How does a small protein grip a surface where exposed strand backbone and a few nonpolar side chains lie among both acidic and basic residues? That was the problem posed by this site on a CS domain-containing protein from Ostreococcus tauri.

Target: MDYSRFDAIELSSEDEEEEEEKRLICERRAAHDAVRRAMESRKRGDAREEIFGLGAGHHGEDVVSLREYAWEDGEREVRVCVELPEEDMSIISSGFRSHSLNVELCGTRRYRFAVAELSMEIRPNQSECFIDEYGRRLVCKIVKFGKCPWSVLACT

Starting 68-residue minibinder: SEEELMEELRRLLREHGLSLEVDEDGNLHVKFYNPKTDYTRRVSIPATRNRAFYLRIFIRMVRRRLAQ

The two are predicted to dock like this:
Amino acid sequence: MDYSRFDAIELSSEDEEEEEEKRLICERRAAHDAVRRAMESRKRGDAREEIFGLGAGHHGEDVVSLREYAWEDGEREVRVCVELPEEDMSIISSGFRSHSLNVELCGTRRYRFAVAELSMEIRPNQSECFIDEYGRRLVCKIVKFGKCPWSVLACT
Amino acid sequence: SEEELMEELRRLLREHGLSLEVDEDGNLHVKFYNPKTDYTRRVSIPATRNRAFYLRIFIRMVRRRLAQ
Repeated sequence: MDYSRFDAIELSSEDEEEEEEKRLICERRAAHDAVRRAMESRKRGDAREEIFGLGAGHHGEDVVSLREYAWEDGEREVRVCVELPEEDMSIISSGFRSHSLNVELCGTRRYRFAVAELSMEIRPNQSECFIDEYGRRLVCKIVKFGKCPWSVLACT
Repeated sequence: SEEELMEELRRLLREHGLSLEVDEDGNLHVKFYNPKTDYTRRVSIPATRNRAFYLRIFIRMVRRRLAQ
């Protein structure tokens, strides 16, 4: 079932015009991601290489980290805006946890925006991310657990 | 146009008595204090070569807060 691999996209109000294309892209990416995960989980010296599906058409192991962002601390939420280096990118997975976020995107290359330790606790189930209507930036809407001001987005 | 965006930002901040802060890494910050809630909001953008892109976002974020 293709939706079972699709849990990372938590856009609440969904536009159906893009959903079909995103689903197809996510299915292909999920297959590639499964192969990549198997390669990444292989330990050095551990010959437990999974049966590696030969679907990696590019240097898909090279994930470009997106490190620059604009952000805004609000009373109830934090917004993060990240410039996308390509047009027509898609979110292939996103995950929010109580103190972290991780977003993977695809274009001609794989991209990742992640914050390993957010300044304070958030509400993961109410947090979401999306690519804006102009296709130029990733927007993360992070719902705070409390109302304390954040002086930084991420702890060192 | 980056220069034009910086000039627009400085004018906008001056009109509202706000200060533009630059940290040691070159990031830009603006703080908005709300005395009714005793809460300070912060809007920040990175030091980057693509300043025009982030300056447009920055100005929009600032304008949105000023409209509150």

Nothing here was measured: the structures were predicted, and each effect on binding was judged from the modelled interface.

At the start, the binder's third strand paired with the target's backbone at W71 and D73, while its second helix lay over target A70, C81 and E83. Each mutant was built on the best design so far, called the parent. Edited positions always belong to the binder.

## Mutant 1: I57R+R65V

In the second helix, I57 rested against target C81, and R65 formed a salt bridge with target E72. The model suggested that I57R+R65V hindered recognition, and the parent stayed. No reliable pose emerged. Placing a charge on a nonpolar contact may have been costly, but that could not be separated from removing the salt bridge.

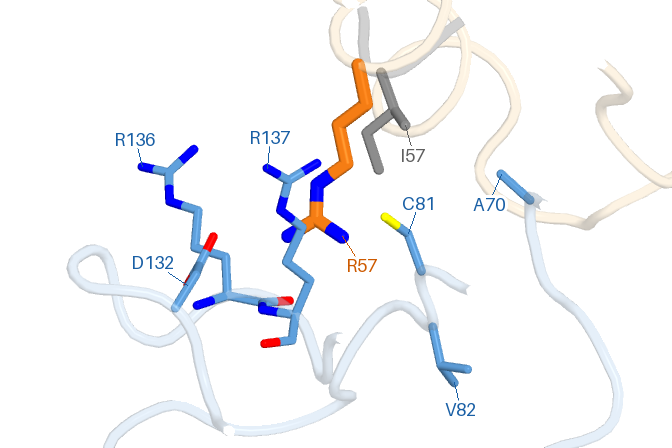
I57R near target A70, C81 and R137, overlaid on the parent's pose, with the old side chain gray, the new one orange and target residues blue. These views use one predicted model apiece and draw its polar contacts as dashes; the discussion ignores those that don't recur across predictions.

## Mutant 2: R42E

R42, on the pairing strand, lay against target W71 and S151 and hydrogen-bonded to the backbones of target D73 and S151. One would expect R42E to bind more weakly than the parent, so it was dropped. The model could not place it with confidence. Glutamate plausibly suited the neighboring aspartate poorly and gave up arginine's favorable contact with an aromatic ring.

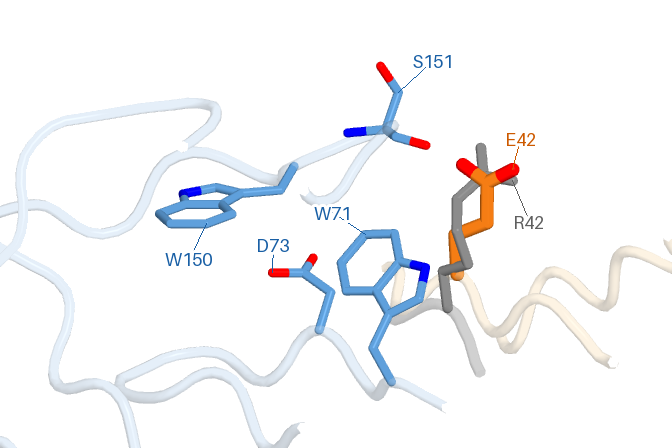
R42E overlaid on the parent's pose, beside target W71, D73 and S151.

## Mutant 3: R49S+R60E+R65A

Loop residue R49 had no lasting target contact. In the helix, R60 sat near the like-charged target R137, and R65 paired with target E72. With R49S+R60E+R65A, predicted binding improved greatly, and this became the parent.

E60 now formed a salt bridge with R137, A65 only grazed E72, and S49 stayed free. Binder I57 gained contact with target R137, and binder M61 with target A70 and W71. Turning repulsion into attraction was the likeliest explanation, although no edit was tested alone.

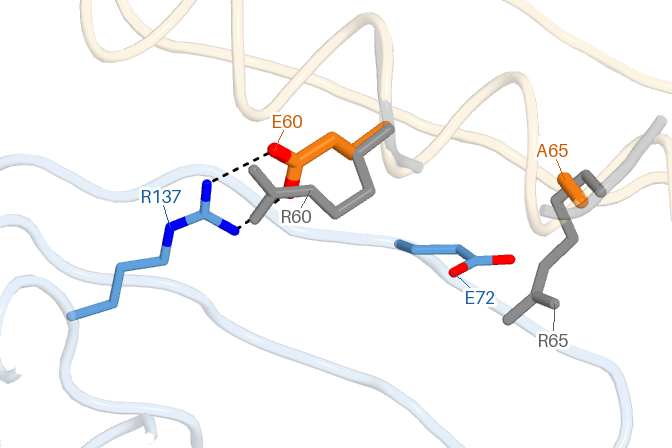
R60E and R65A with target R137 and E72, the old binder overlaid on the new pose.

## Mutant 4: Y54G+I57Y

Y54 covered target E68, Y69, A70 and E83, hydrogen-bonding to the backbones of E68 and E83. Its helix neighbor I57 touched target C81 and R137. The computed consequence of Y54G+I57Y was a large loss, and it was discarded.

Y57 kept isoleucine's partners, but G54 made no stable contact, and the binder shifted, losing further contacts with target E68 and W71. Glycine probably both emptied a well-filled space and destabilized the helix, though the bulkier Y57 may have contributed.

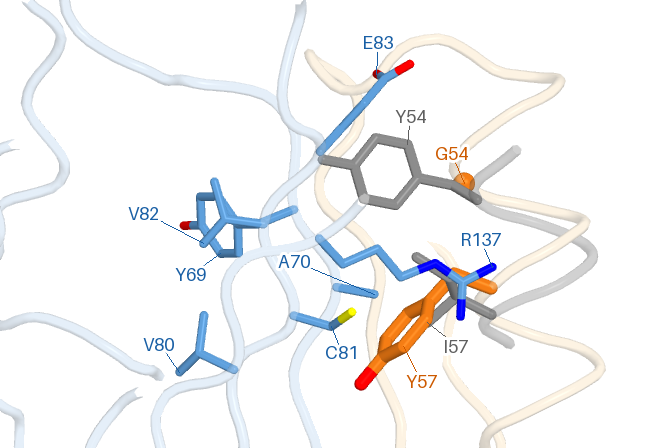
Y54G and I57Y facing target Y69, A70, C81, E83 and R137.

## Mutant 5: V43K

V43, in the pairing strand, leaned on target E72. The model suggested that V43K severely hindered recognition, so valine stayed. Lysine did form a salt bridge with E72, but the pose moved and other strand residues lost their packing against target W71, A70 and E68. Presumably a compact, strand-favoring side chain was worth more here than an ion pair.

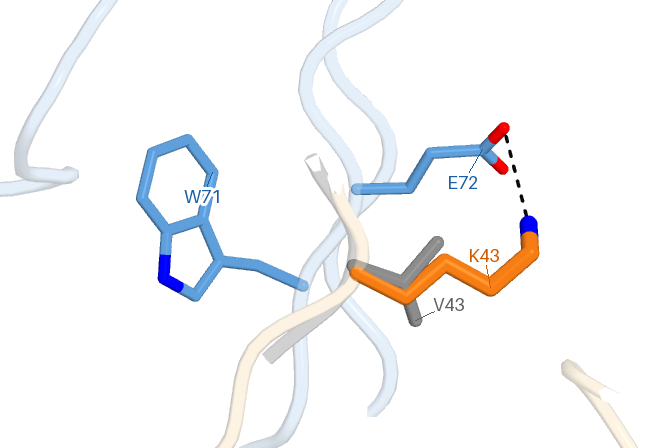
V43K next to target W71 and E72.

## Mutant 6: T37H+I45F+T48E

Loop residue T37 grazed target E75, strand residue I45 sat on target A70, and loop residue T48 hydrogen-bonded to target E68. One would expect this mutant to bind far more weakly than the parent, which was retained.

H37 settled against E75, but F45 lost touch with the target, and E48 put an acid beside E68. Binder N50 also lost its hydrogen bond to target E83. Charge repulsion and a poorly fitting ring were both plausible causes.

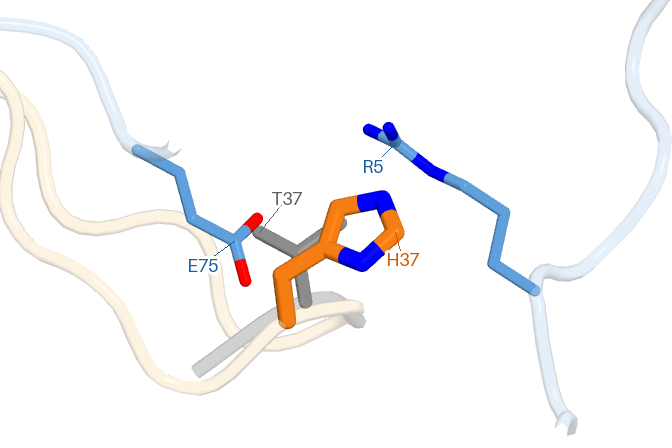
T37H near target E75 and R5, the old binder overlaid on the new pose.

## Mutant 7: R41F+A47S

Strand residue R41 formed a salt bridge with target E72 and lay against target G74, while loop residue A47 just brushed target E68. With R41F+A47S, predicted binding weakened, and neither edit was kept. F41 still touched G74, and S47 behaved much like alanine, which pointed to the lost salt bridge as the probable cost.

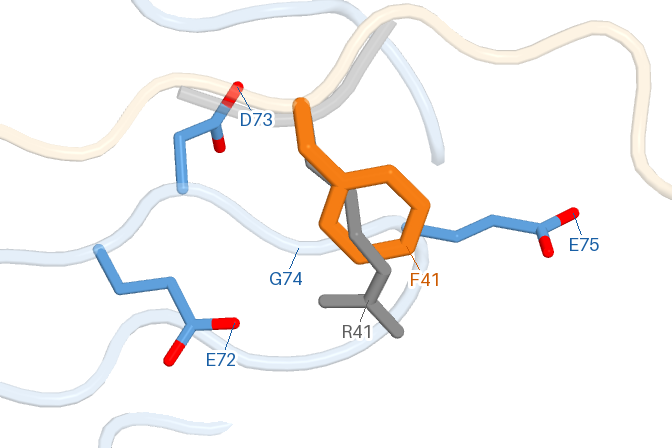
R41F alongside target E72, D73, G74 and E75.

## Mutant 8: R42H+I45V+E60L

R42 touched target W71 and S151, I45 touched target A70, and E60 paired with target R137. The modelled result of R42H+I45V+E60L was a loss, leaving the parent in place.

V45 still reached A70, and H42 kept W71 and the backbone pairing but not S151. L60 hardly met R137, and the helix lost contacts with target C81 and R136. Removing the salt bridge may have loosened the helix, though histidine could have shared the blame.

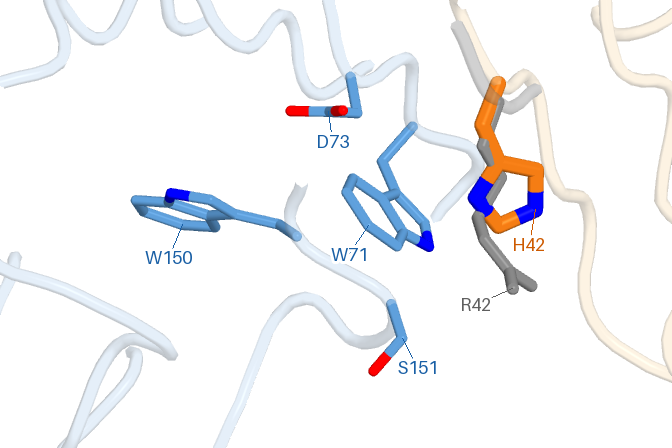
R42H among target W71, D73 and S151.

## Mutant 9: R42K

The parent's R42 rested on target W71 and S151 and paired with the backbone of target D73. The model suggested that R42K left recognition about the same, and arginine was retained. Despite a shifted pose, lysine kept W71 and D73 and hydrogen-bonded to the S151 backbone. Another long, positive side chain apparently served equally well.

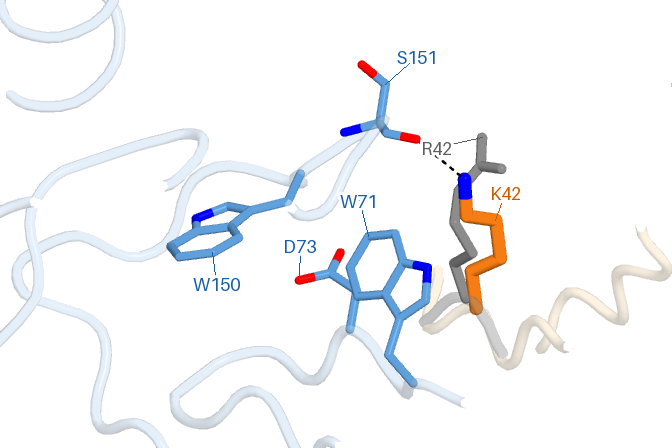
R42K with target W71, D73 and S151.

## Mutant 10: R42Y

This edit put an aromatic ring where R42 met target W71 and S151. One would expect R42Y to bind much more weakly than the parent, and it was set aside. Y42 preserved the backbone pairing with target D73 but left W71 and S151 for target W150. Together with the other substitutions here, that suggested a need for both reach and positive charge.

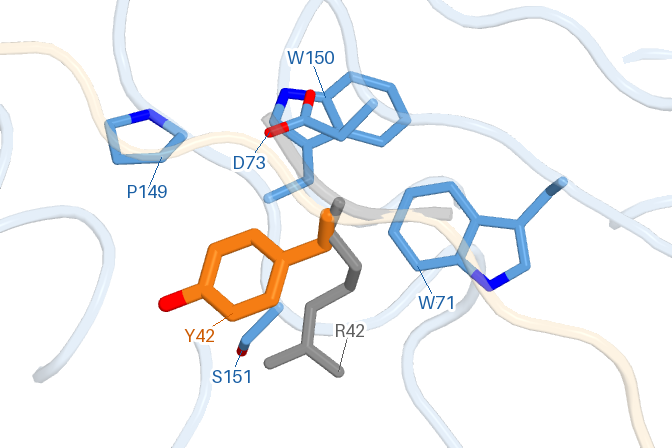
R42Y near target W71, D73, W150 and S151.

## Mutant 11: R41P+R42K+M61H

R41 engaged target E72 and G74, R42 lay on target W71 and S151, and helix residue M61 spanned target A70, W71, E72 and C81. With R41P+R42K+M61H, predicted binding fell sharply, so the parent stood.

In the shifted pose, P41 only skimmed target D73, K42 lost W71, and H61 retained just E72. Since R42K alone had been neutral, suspicion fell on proline distorting the strand and histidine failing to cover methionine's largely nonpolar patch.

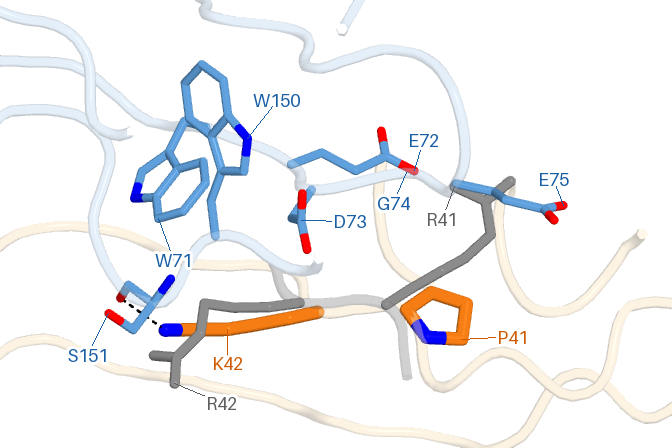
R41P and R42K along target W71, E72, D73 and G74.

## Mutant 12: Y39S

Y39, early in the pairing strand, hydrogen-bonded to target D73, K144 and the G74 backbone, and touched target G74, E75 and P149. The computed consequence of Y39S was a gain, making it the new parent.

Serine kept only P149. However, the binder moved, R41 gained contacts with target D73 and E75, and R42 hydrogen-bonded to the target's S151 backbone. For all its contacts, the tyrosine may have been obstructing a better fit for its neighbors.

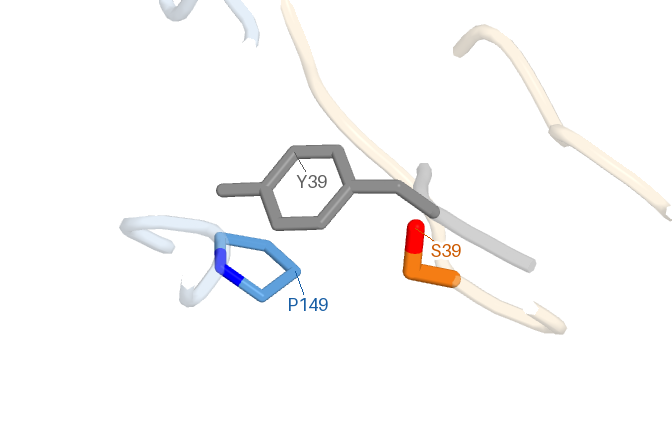
Y39S beside target P149, the old binder overlaid on the new pose.

## Mutant 13: P46S+E60A

P46, at the strand's far end, rested on target E68 and Y69, and E60 paired with target R137. The model suggested that P46S+E60A greatly hindered recognition, and it went no further.

S46 added a backbone hydrogen bond to Y69, but A60 lost the target, the pose changed, and binder F53 left target R136. As with E60L, the missing salt bridge was a likely cause, though again it was not isolated.

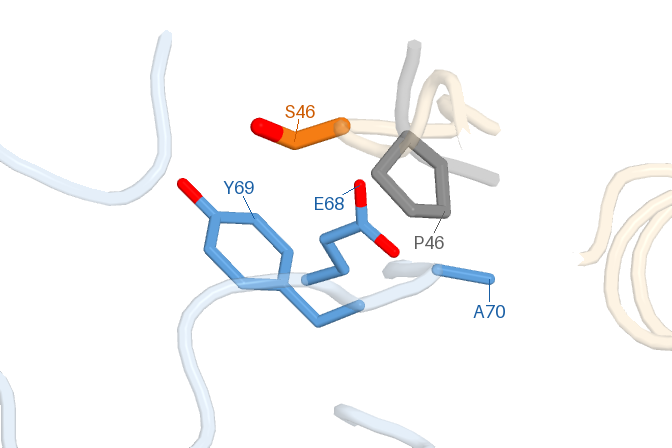
P46S against target E68, Y69 and A70.

## Mutant 14: R42K+S44R+A47R

R42 contacted target W71, D73 and S151, strand residue S44 paired with and lay against W71, and A47 brushed target E68. One would expect this mutant to bind far less tightly than the parent, so it was not carried forward.

The binder shifted, and K42 held only its backbone pairing with D73. R44 kept serine's contacts, while R47 found no partner. Crowding around W71 was possible, but the contacts did not single out a cause.

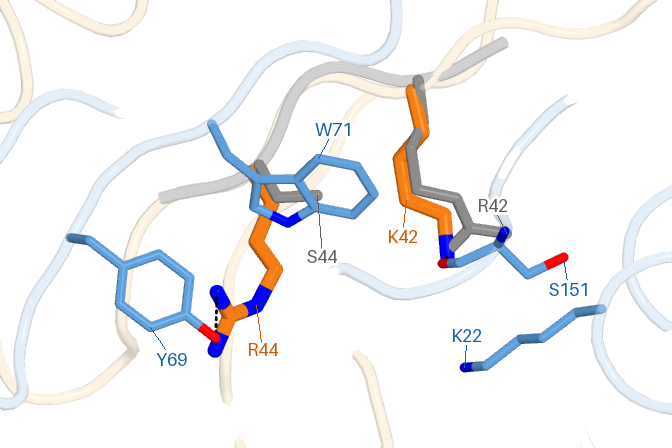
R42K and S44R near target Y69, W71 and S151, the old binder overlaid on the new pose.

## Mutant 15: E3R+P46V

E3, in the first helix, had no regular contact with the target, while P46 sat on target E68 and Y69. With E3R+P46V, predicted binding improved, and both edits entered the parent.

R3 made no lasting contact either. V46 packed against Y69 and paired with its backbone. In the adjusted pose, binder A47, T48 and S49 gained contacts with E68, while I45 left target A70. Valine favors strands and has the backbone NH that proline lacks, so it probably extended the pairing, although an indirect effect of E3R was not excluded.

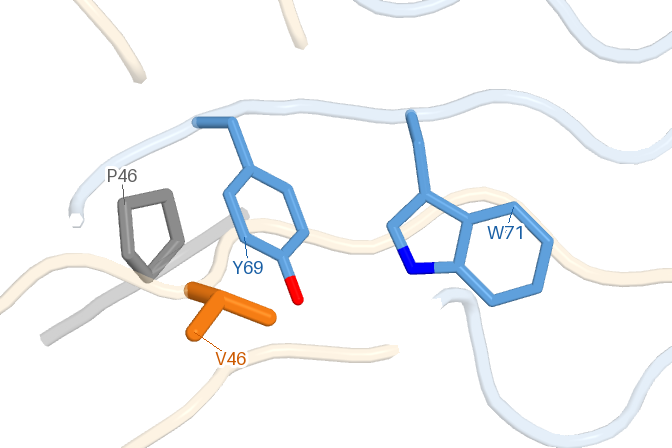
P46V with target Y69 and W71, the old binder overlaid on the new pose.

## Mutant 16: R41S+V46S

R41 now lay along target D73, G74 and E75 and hydrogen-bonded to the backbones of target G74 and K147, albeit near the positive target K144. V46 paired with target Y69. The modelled result of R41S+V46S was a large loss, and the parent was kept.

The pose shifted. S46 preserved the Y69 contacts, whereas S41 scarcely reached D73 and G74. Losing arginine's reach seemed the main cost, though serine's weaker strand preference at 46 could also have mattered.

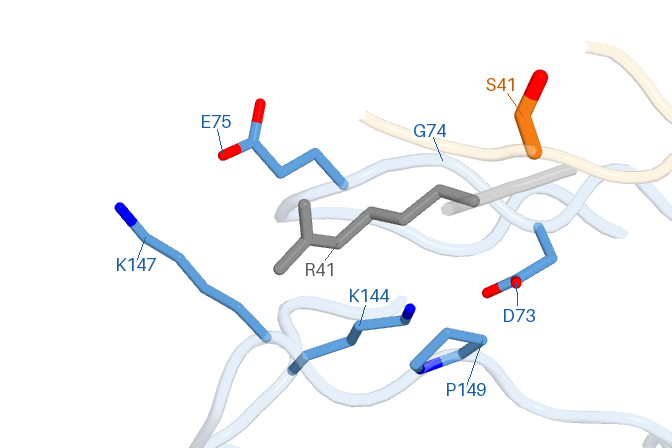
R41S near target D73, G74, E75, K144 and K147.

## What the target wants

The best design was mutant 15, carrying E3R+Y39S+P46V+R49S+R60E+R65A. It had a confidently modelled interface and was predicted to bind far better than the start.

Final sequence: SERELMEELRRLLREHGLSLEVDEDGNLHVKFYNPKTDSTRRVSIVATSNRAFYLRIFIEMVRRALAQ

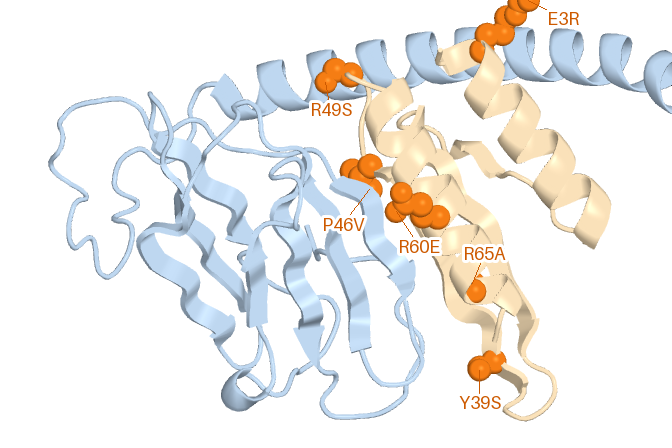
The final complex, with the target pale blue, the binder pale orange and side chains that differ from the start shown as orange spheres.

The predictions favored a binder strand paired with the target's Y69 to D73 stretch. Along that strand, they favored a small residue at 39, arginine at 41, arginine or lysine at 42, and compact valines at 43 and 46. The best design also kept serine at 44 and used small hydroxyl side chains at 48 and 49 to hold target E68.

On the helix, the favored arrangement placed Y54, I57 and M61 over the patch around target A70 and C81, with glutamate at 60 facing target R137. The starting arginine at 65 appeared dispensable. Much of this helix evidence came from combined edits, so individual contributions remained uncertain.

The predictions argued against acid or tyrosine at 42 and lysine at 43. Less directly, they disfavored proline within the strand, an acid facing target E68, and removing the aromatic ring at 54 or the charges at 41 and 60. An added salt bridge or hydrogen bond did not guarantee a predicted gain when neighboring contacts were lost.